Designing a Minibinder Against an Acidianus SHSP Domain

A leucine lies on a β-strand in the middle of this binding site, with nonpolar neighbors on one hand and charged side chains on the other. It belongs to the target, a small heat shock protein (SHSP) domain-containing protein from Acidianus, of which the sequence shown may be a single domain.

Target sequence: MMVEDPEIDVLFTDKKVLVLMDFRDRDLKTTDLLIRADSSYLYVYDPHSNSVVKVIQFPKRVDFSSLQVTEKNGIISVTLLKYT

Starting binder, 94 residues: SRVRERIRRLKERILAELAAEAPEADLDTVRTLIEAFVDFVGDDAEPPEEQIRRFVLRLARRLLPGLRRRADEVGRRVNARFLEEYREIRRESQ

The predicted pose of the binder on its target:
């Protein structure tokens, strides 16, 4: 049985969500990915292949304007605040 | 606070022990994952214990690719060792 998604880890508290994405095994440039969110979903888009790489549902609704994205060593780290 | 610092140090020890079990692992990637996990601690609330347990298991599998049984054994051992200490730290702060 496969784990849910080996490239993605989602952690959350009652205040925020962390999404970790490990794309090192993919043929894509992680620095070129476009990361967007709405209140329910995180979208990862690769402009070079003109395709959506991932759609990740948040466990609870988030404030999408709080989106912070960092990339380091092939890992993309995304944080968002939840509505209080 | 003192509790948050103790939990932070515990998380660092968990991840250092996992890295020691996987000497072939990409240390820069391991450190990046550790830093993200540790930094996520830093507010008023901590992830539920089950999320920490699952994250440790999944990280062990990522560090030992193709060695599912060994990865699961390492992850379970590390979890058993450190989640008891985590519970004690939380209880002492009550």
């Amino acid at each position: 049985m496969m784990v849910e998604d080996p490239e993605i880890d989602v952690l959350f508290t009652d205040k925020k969500v962390l999404v970790l994405m490990d794309f090192r095994d993919r043929d894509l440039k992680t620095t070129d990915l476009l990361i967007r969110a709405d209140s329910s979903y995180l979208y990862v888009y690769d402009p070079h292949s003109n395709s959506v790489v991932k759609v990740i549902q948040f466990p609870k609704r988030v404030d999408f304007s709080s989106l912070q994205v960092t990339e380091k060593n092939g890992i993309i780290s995304v944080t968002l605040l939840k509505y209080t | 606070s003192r509790v948050r610092e103790r939990i932070r140090r515990l998380k660092e020890r968990i991840l250092a022990e996992l890295a020691a079990e996987a000497p072939e692992a990409d240390l820069d990637t391991v450190r990046t994952l550790i830093e993200a996990f540790v930094d996520f601690v830093g507010d008023d609330a901590e992830p539920p214990e089950e999320q920490i347990r699952r994250f440790v298991l999944r990280l062990a599998r990522r560090l030992l690719p193709g060695l599912r049984r060994r990865a699961d054994e390492v992850g379970r051992r590390v979890n058993a060792r450190f989640l008891e200490e985590y519970r004690e730290i939380r209880r002492e702060s009550q």

The leucine is target Leu11, and the binder covers it with helices 2 and 3. All structures here are computed, so every effect on binding is a prediction rather than a measurement. Each variant carries substitutions in the binder and is compared with the baseline, the best design up to that point.

1. Glu46→Asp shortens an acidic loop residue that only grazes target Thr13. The variant ranks about level with the baseline, which stays unchanged. Asp46 has no persistent contact with the target, and there was probably little here to lose.

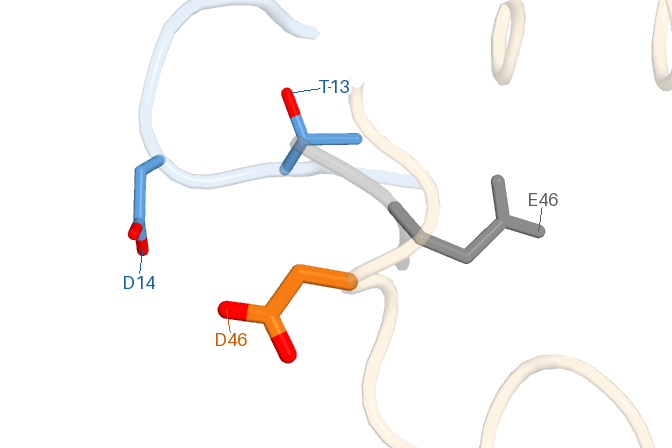
Glu46→Asp near target Thr13 and Asp14, with the old side chain gray, the new one orange and target residues blue. The close-ups each come from a single predicted structure, whose polar contacts are dashed; only those that persist from model to model count as bonds in the text.

2. Phe40→Tyr adds a hydroxyl to a helix 2 ring that rests against target Leu11, Phe12, Thr13, Lys16, Val17 and Leu18, while its backbone hydrogen-bonds to Lys16. The substitution is predicted to impair binding. The complex can no longer be modeled with confidence; plausibly this closely fitted site lacks room or a partner for the hydroxyl.

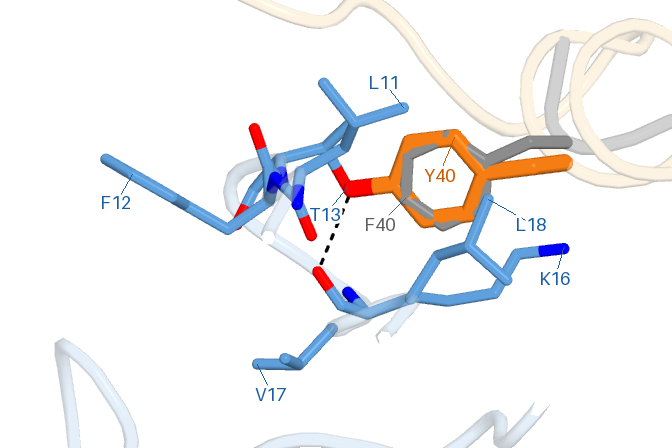
Phe40→Tyr among target Leu11, Phe12, Thr13, Lys16, Val17 and Leu18.

3. Val30→Ile and Thr32→Ser both fall in helix 2. Val30 has no regular partner on the target, whereas Thr32 touches target Lys72 and Ile75 and hydrogen-bonds to Asn73. This variant ranks lower. Its placement on the target is uncertain, and the two substitutions cannot be judged separately here.

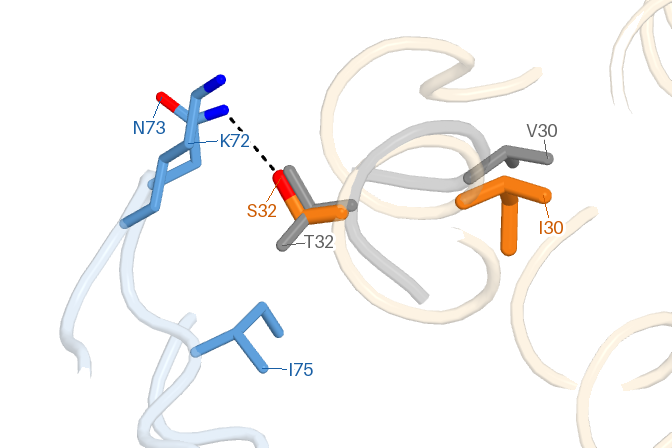
Thr32→Ser and Val30→Ile, with target Lys72, Asn73 and Ile75.

4. Phe40→Tyr is paired with Gln51→Val. Phe40 occupies the patch around target Leu11 and Leu18; Gln51, in helix 3, lies against target Leu11 and Phe12 and hydrogen-bonds to the Phe12 backbone. The pair is expected to hurt badly. No reliable arrangement emerges, but a larger drop than with tyrosine alone suggests an added cost from valine, whose side chain cannot hydrogen-bond.

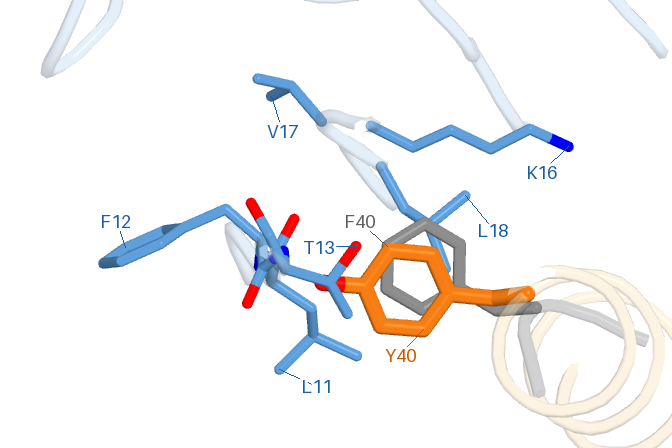
Phe40→Tyr beside target Leu11 to Thr13 and Lys16 to Leu18.

5. Glu35→Pro and Phe37→Met replace two helix 2 residues, the first salt-bridged to target Lys72 and the second touching target Leu11. The result ranks far lower, and its binding mode is unresolved. Proline removes the charge and tends to distort helices, though the loss of the aromatic ring may also contribute.

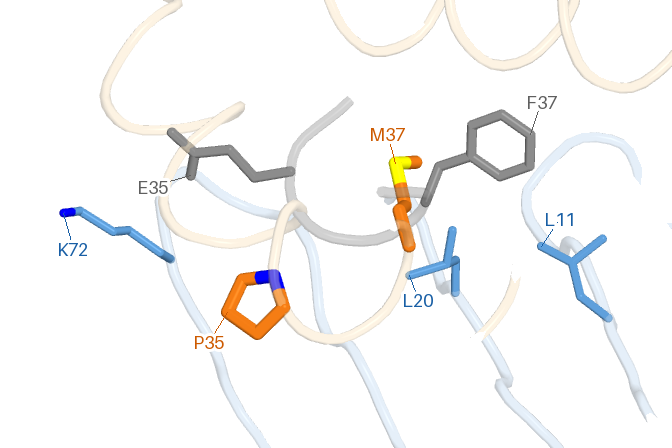
Phe37→Met and Glu35→Pro, with target Leu11, Leu20 and Lys72.

6. Phe55→Ile exchanges a helix 3 ring that spans target Asp9, Leu11 and Leu20 for a branched aliphatic group. Binding is predicted to be impaired. Ile55 reaches only Leu11, and binder Glu35 loses its salt bridge to target Lys72. Hydrophobicity alone seems insufficient without the breadth of the ring.

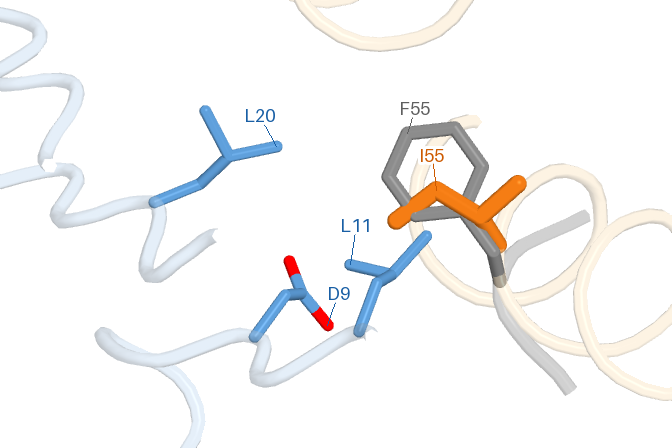
Phe55→Ile opposite target Asp9, Leu11 and Leu20.

7. Phe40→Ser and Gln51→Ile alter the ring seated by target Leu11 and Leu18 and the amide bonded to the backbone of target Phe12. Together they are expected to hurt severely. The model gives no dependable complex. Serine presumably leaves the nonpolar patch uncovered, and isoleucine cannot supply the hydrogen bond, but their shares of the loss are unknown.

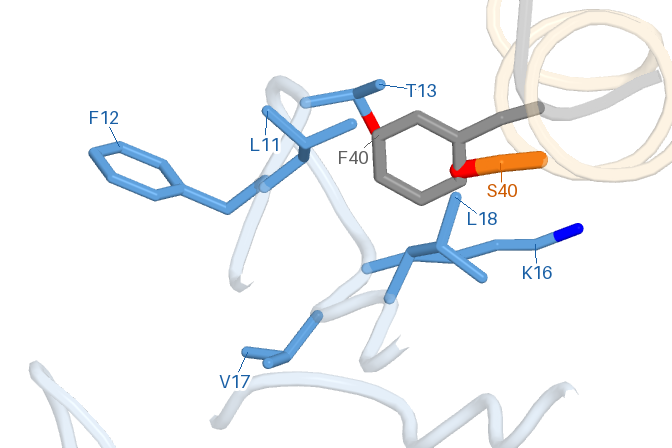
Phe40→Ser facing target Leu11, Phe12, Thr13 and Leu18.

8. Ala20→Arg changes a helix 1 residue with no lasting target contact, and Leu33→Arg changes a helix 2 residue that touches target Leu20 and Ile75. The variant ranks higher and becomes the baseline. Arg20 remains off the interface. Arg33 keeps both nonpolar contacts and forms salt bridges with target Asp9 and Asp22, despite the like charge of target Arg24 nearby. Binder Arg54 gains target Met2 and Glu4, while binder Phe37 leaves target Leu11 and binder Arg62 loses its bridge to Asp22. Arginine's hydrocarbon stem and charged tip plausibly suit this mixed surface, although Arg20 may share the credit.

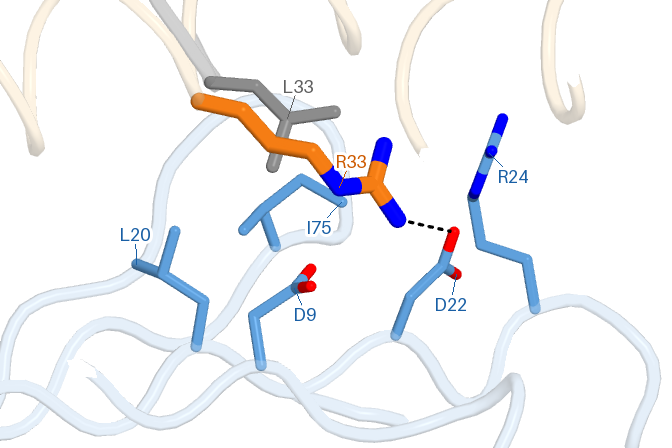
Leu33→Arg with target Asp9, Leu20, Asp22, Arg24 and Ile75.

9. Ala45→Val and Glu46→Asp modify adjacent loop residues, which meet target Thr13 directly and glancingly, respectively. The combination is predicted to impair binding. Both contacts persist, but binder Arg54 loses target Met2 and Glu4. Since Asp46 was neutral earlier, valine is the likelier cause, though the local contacts do not show why.

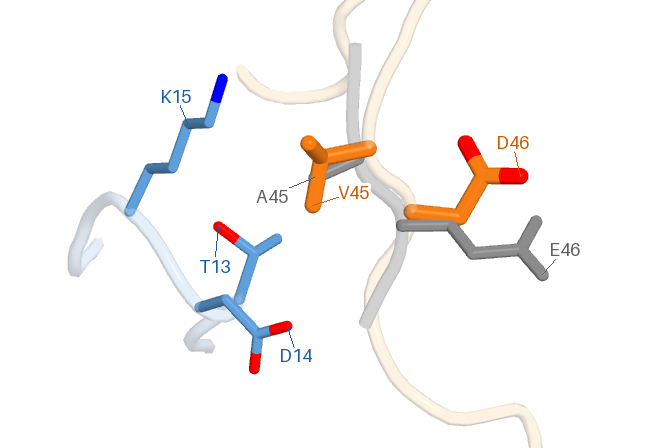
Ala45→Val and Glu46→Asp near target Thr13, Asp14 and Lys15.

10. Phe40→Met replaces the ring lying between target Leu11 to Thr13 and Lys16 to Leu18, and Ala45→Gly removes a methyl touching target Thr13. This design ranks lower. Met40 retains Leu11, Phe12, Thr13 and Leu18 but loses Lys16 and Val17, including the backbone hydrogen bond, and Gly45 only brushes Thr13 and Asp14. A poorer fit at position 40 or a more flexible loop could be responsible.

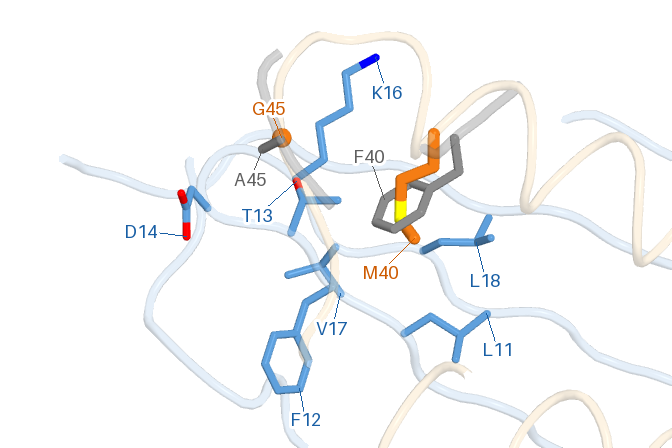
Phe40→Met and Ala45→Gly, with target Leu11 to Asp14 and Lys16 to Leu18.

11. Thr32→Ser, now alone, removes a methyl from the residue that contacts target Lys72, Asn73 and Ile75. It is expected to hurt greatly. Ser32 keeps the Asn73 hydrogen bond and touches Ile75, but loses Lys72; binder Arg33 also parts from target Leu20, and binder Arg54 from target Met2 and Glu4. The methyl may help seat helix 2, which the hydroxyl alone apparently cannot do.

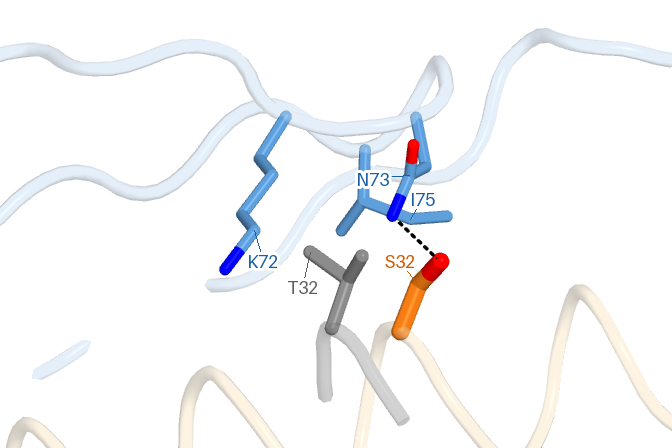
Thr32→Ser beside target Lys72, Asn73 and Ile75.

12. Thr29→Asp and Arg33→Ala lie a turn apart in helix 2. Thr29 touches target Arg24 and Ile75, while Arg33 bridges to target Asp9 and Asp22 and touches Leu20 and Ile75. The variant ranks much lower. Asp29 gains a salt bridge and a backbone hydrogen bond with Arg24 but leaves Ile75, and Ala33 scarcely reaches Leu20 or Ile75. The new ion pair seems too little to offset the lost bridges and nonpolar contact.

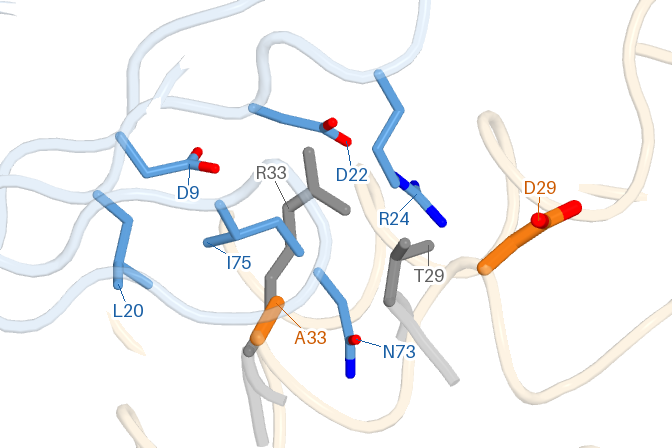
Arg33→Ala and Thr29→Asp, with target Asp9, Leu20, Asp22, Arg24 and Ile75.

13. Thr32→Ala removes the hydroxyl bonded to target Asn73, and Phe40→Tyr enlarges the ring beside target Leu11 and Leu18. The substitutions are predicted to impair binding sharply. The binder's position is too uncertain to assign contacts. Both sites have already proved sensitive, so both may contribute.

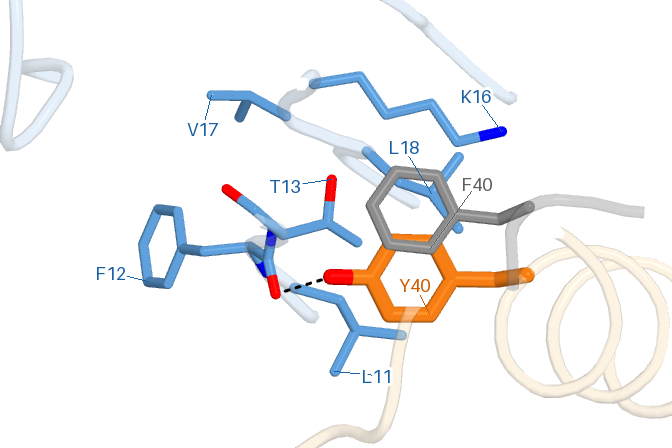
Phe40→Tyr against target Leu11, Phe12, Val17 and Leu18.

14. Phe40→Tyr, again at the patch around target Leu11, accompanies Arg62→Lys. Arg62, in helix 3, hydrogen-bonds to the backbone of target Pro6 and forms a salt bridge with target Asp9. The pair ranks far lower, with no trustworthy model of the complex. Lysine keeps the charge with fewer hydrogen-bond donors, but its effect cannot be separated from that of tyrosine.

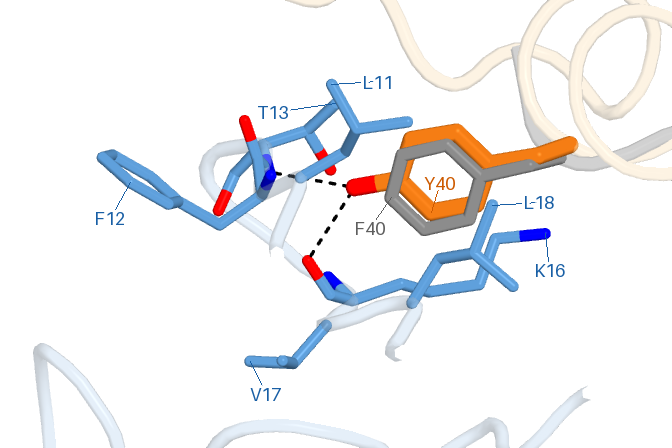
Phe40→Tyr with target Leu11, Thr13, Lys16 and Leu18.

15. Arg33→Gln shortens and neutralizes the side chain that links target Asp9 and Asp22 with Leu20 and Ile75. The change is expected to hurt. Gln33 retains only Ile75, and binder Phe37 returning to target Leu11 does not compensate. This single substitution supports the inference that arginine's charge and reach matter here.

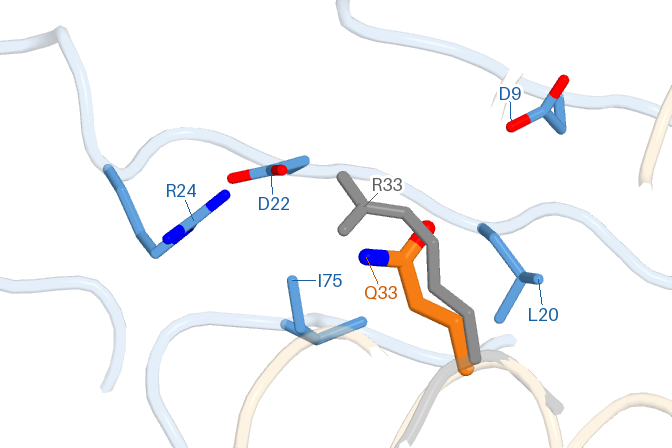
Arg33→Gln near target Asp9, Leu20, Asp22, Arg24 and Ile75.

16. Phe55→Asp puts a carboxylate in place of the ring covering target Asp9, Leu11 and Leu20. The prediction is greatly impaired binding, and no convincing complex forms in the model. Aspartate is probably too small and polar to cover the leucines, and it may repel Asp9.

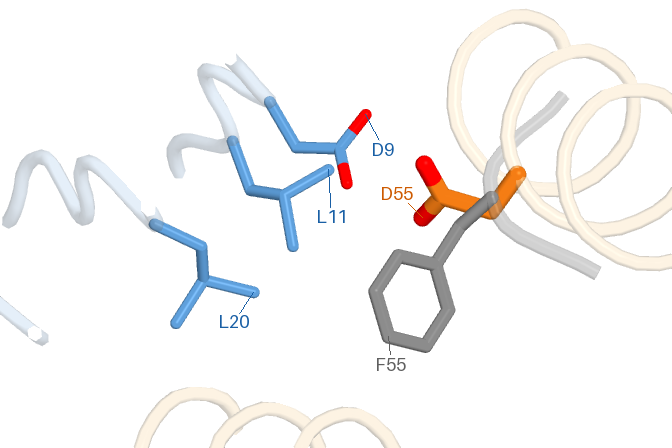
Phe55→Asp facing target Asp9, Leu11 and Leu20.

17. Val56→Leu lengthens a helix 3 residue that makes no sustained contact with the target. The variant ranks far higher and becomes the baseline. Leu56 also stays off the interface. Binder Phe37 regains target Leu11, binder Asp43 forms a salt bridge with target Lys16, and binder Arg33 is no longer close to target Arg24, although binder Arg54 loses target Met2. The effect appears indirect: leucine favors helices more than valine does and may improve the binder's internal packing.

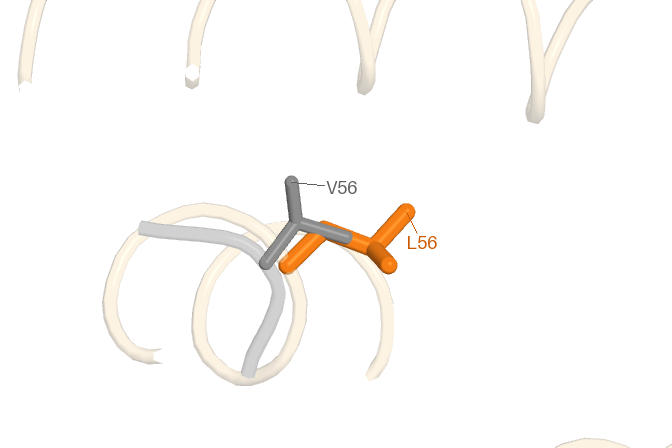
Val56→Leu, with no target residue near enough to be drawn.

18. Ala25→Ile changes a loop residue without a stable target partner, and Ala36→Pro changes a helix 2 residue that touches target Leu20. The design ranks lower. Ile25 gains no partner, while Pro36 keeps Leu20 and adds target Ser77. However, binder Phe40 loses its backbone bond to target Lys16, binder Phe55 leaves target Leu11, and binder Thr29 leaves target Ile75, suggesting a shift in how the helices sit.

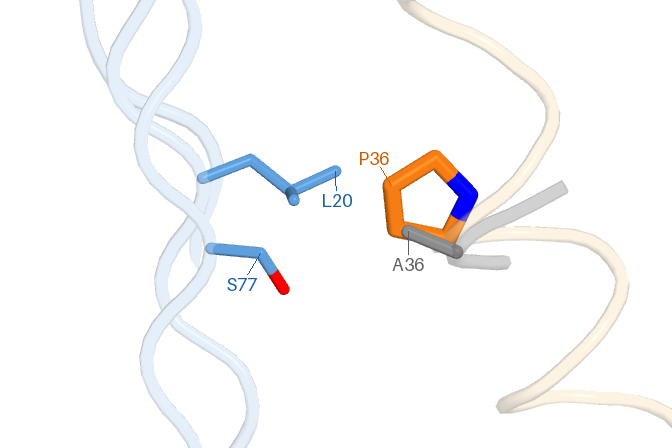
Ala36→Pro beside target Leu20 and Ser77.

19. Ala36→Pro alone replaces the small side chain against target Leu20. It is predicted to impair binding. Pro36 again touches Leu20 and Ser77, and binder Phe40 again loses its bond to target Lys16. Binder Arg33 also loses target Ile75, and binder Glu35 loses target Lys72. Proline lacks a backbone amide hydrogen, so it likely disturbs helix 2 enough to outweigh the added contact.

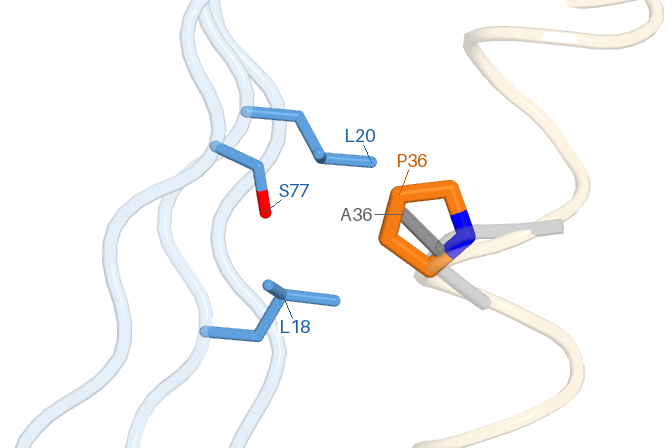
Ala36→Pro with target Leu18, Leu20 and Ser77.

The best design is variant 17, which carries Ala20→Arg, Leu33→Arg and Val56→Leu. It ranks far higher than the starting binder, and its interface is predicted with confidence.

Final sequence: SRVRERIRRLKERILAELAREAPEADLDTVRTRIEAFVDFVGDDAEPPEEQIRRFLLRLARRLLPGLRRRADEVGRRVNARFLEEYREIRRESQ

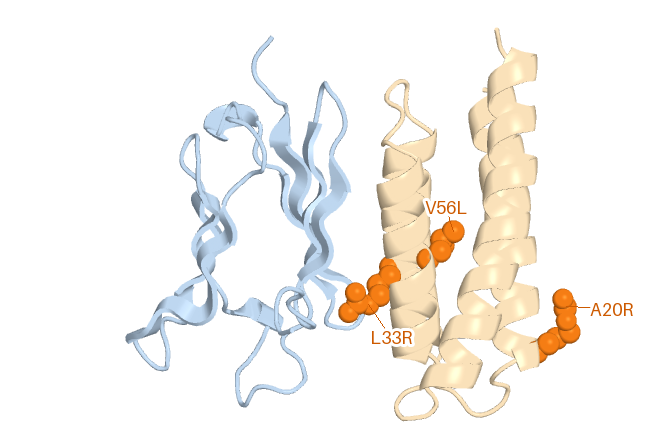
The final complex, with the target pale blue, the binder pale orange and side chains that differ from the start as orange spheres.

The predictions favor a binder that covers the target's Leu11, Leu18 and Leu20 with phenylalanines at positions 40 and 55. At the acidic edge they favor arginine at 33, long enough to touch target Ile75 and pair with Asp9 and Asp22. Position 32 suits threonine, which offers both a hydrogen bond to target Asn73 and a nonpolar contact. Binder Glu35, Gln51, Arg58 and Arg62 supply further polar contacts, though none is tested alone. Behind the interface, leucine is preferred to valine at 56. The predictions argue against tyrosine at 40, smaller side chains at 32, 33, 40 or 55, a negative charge at 55, and proline within helix 2.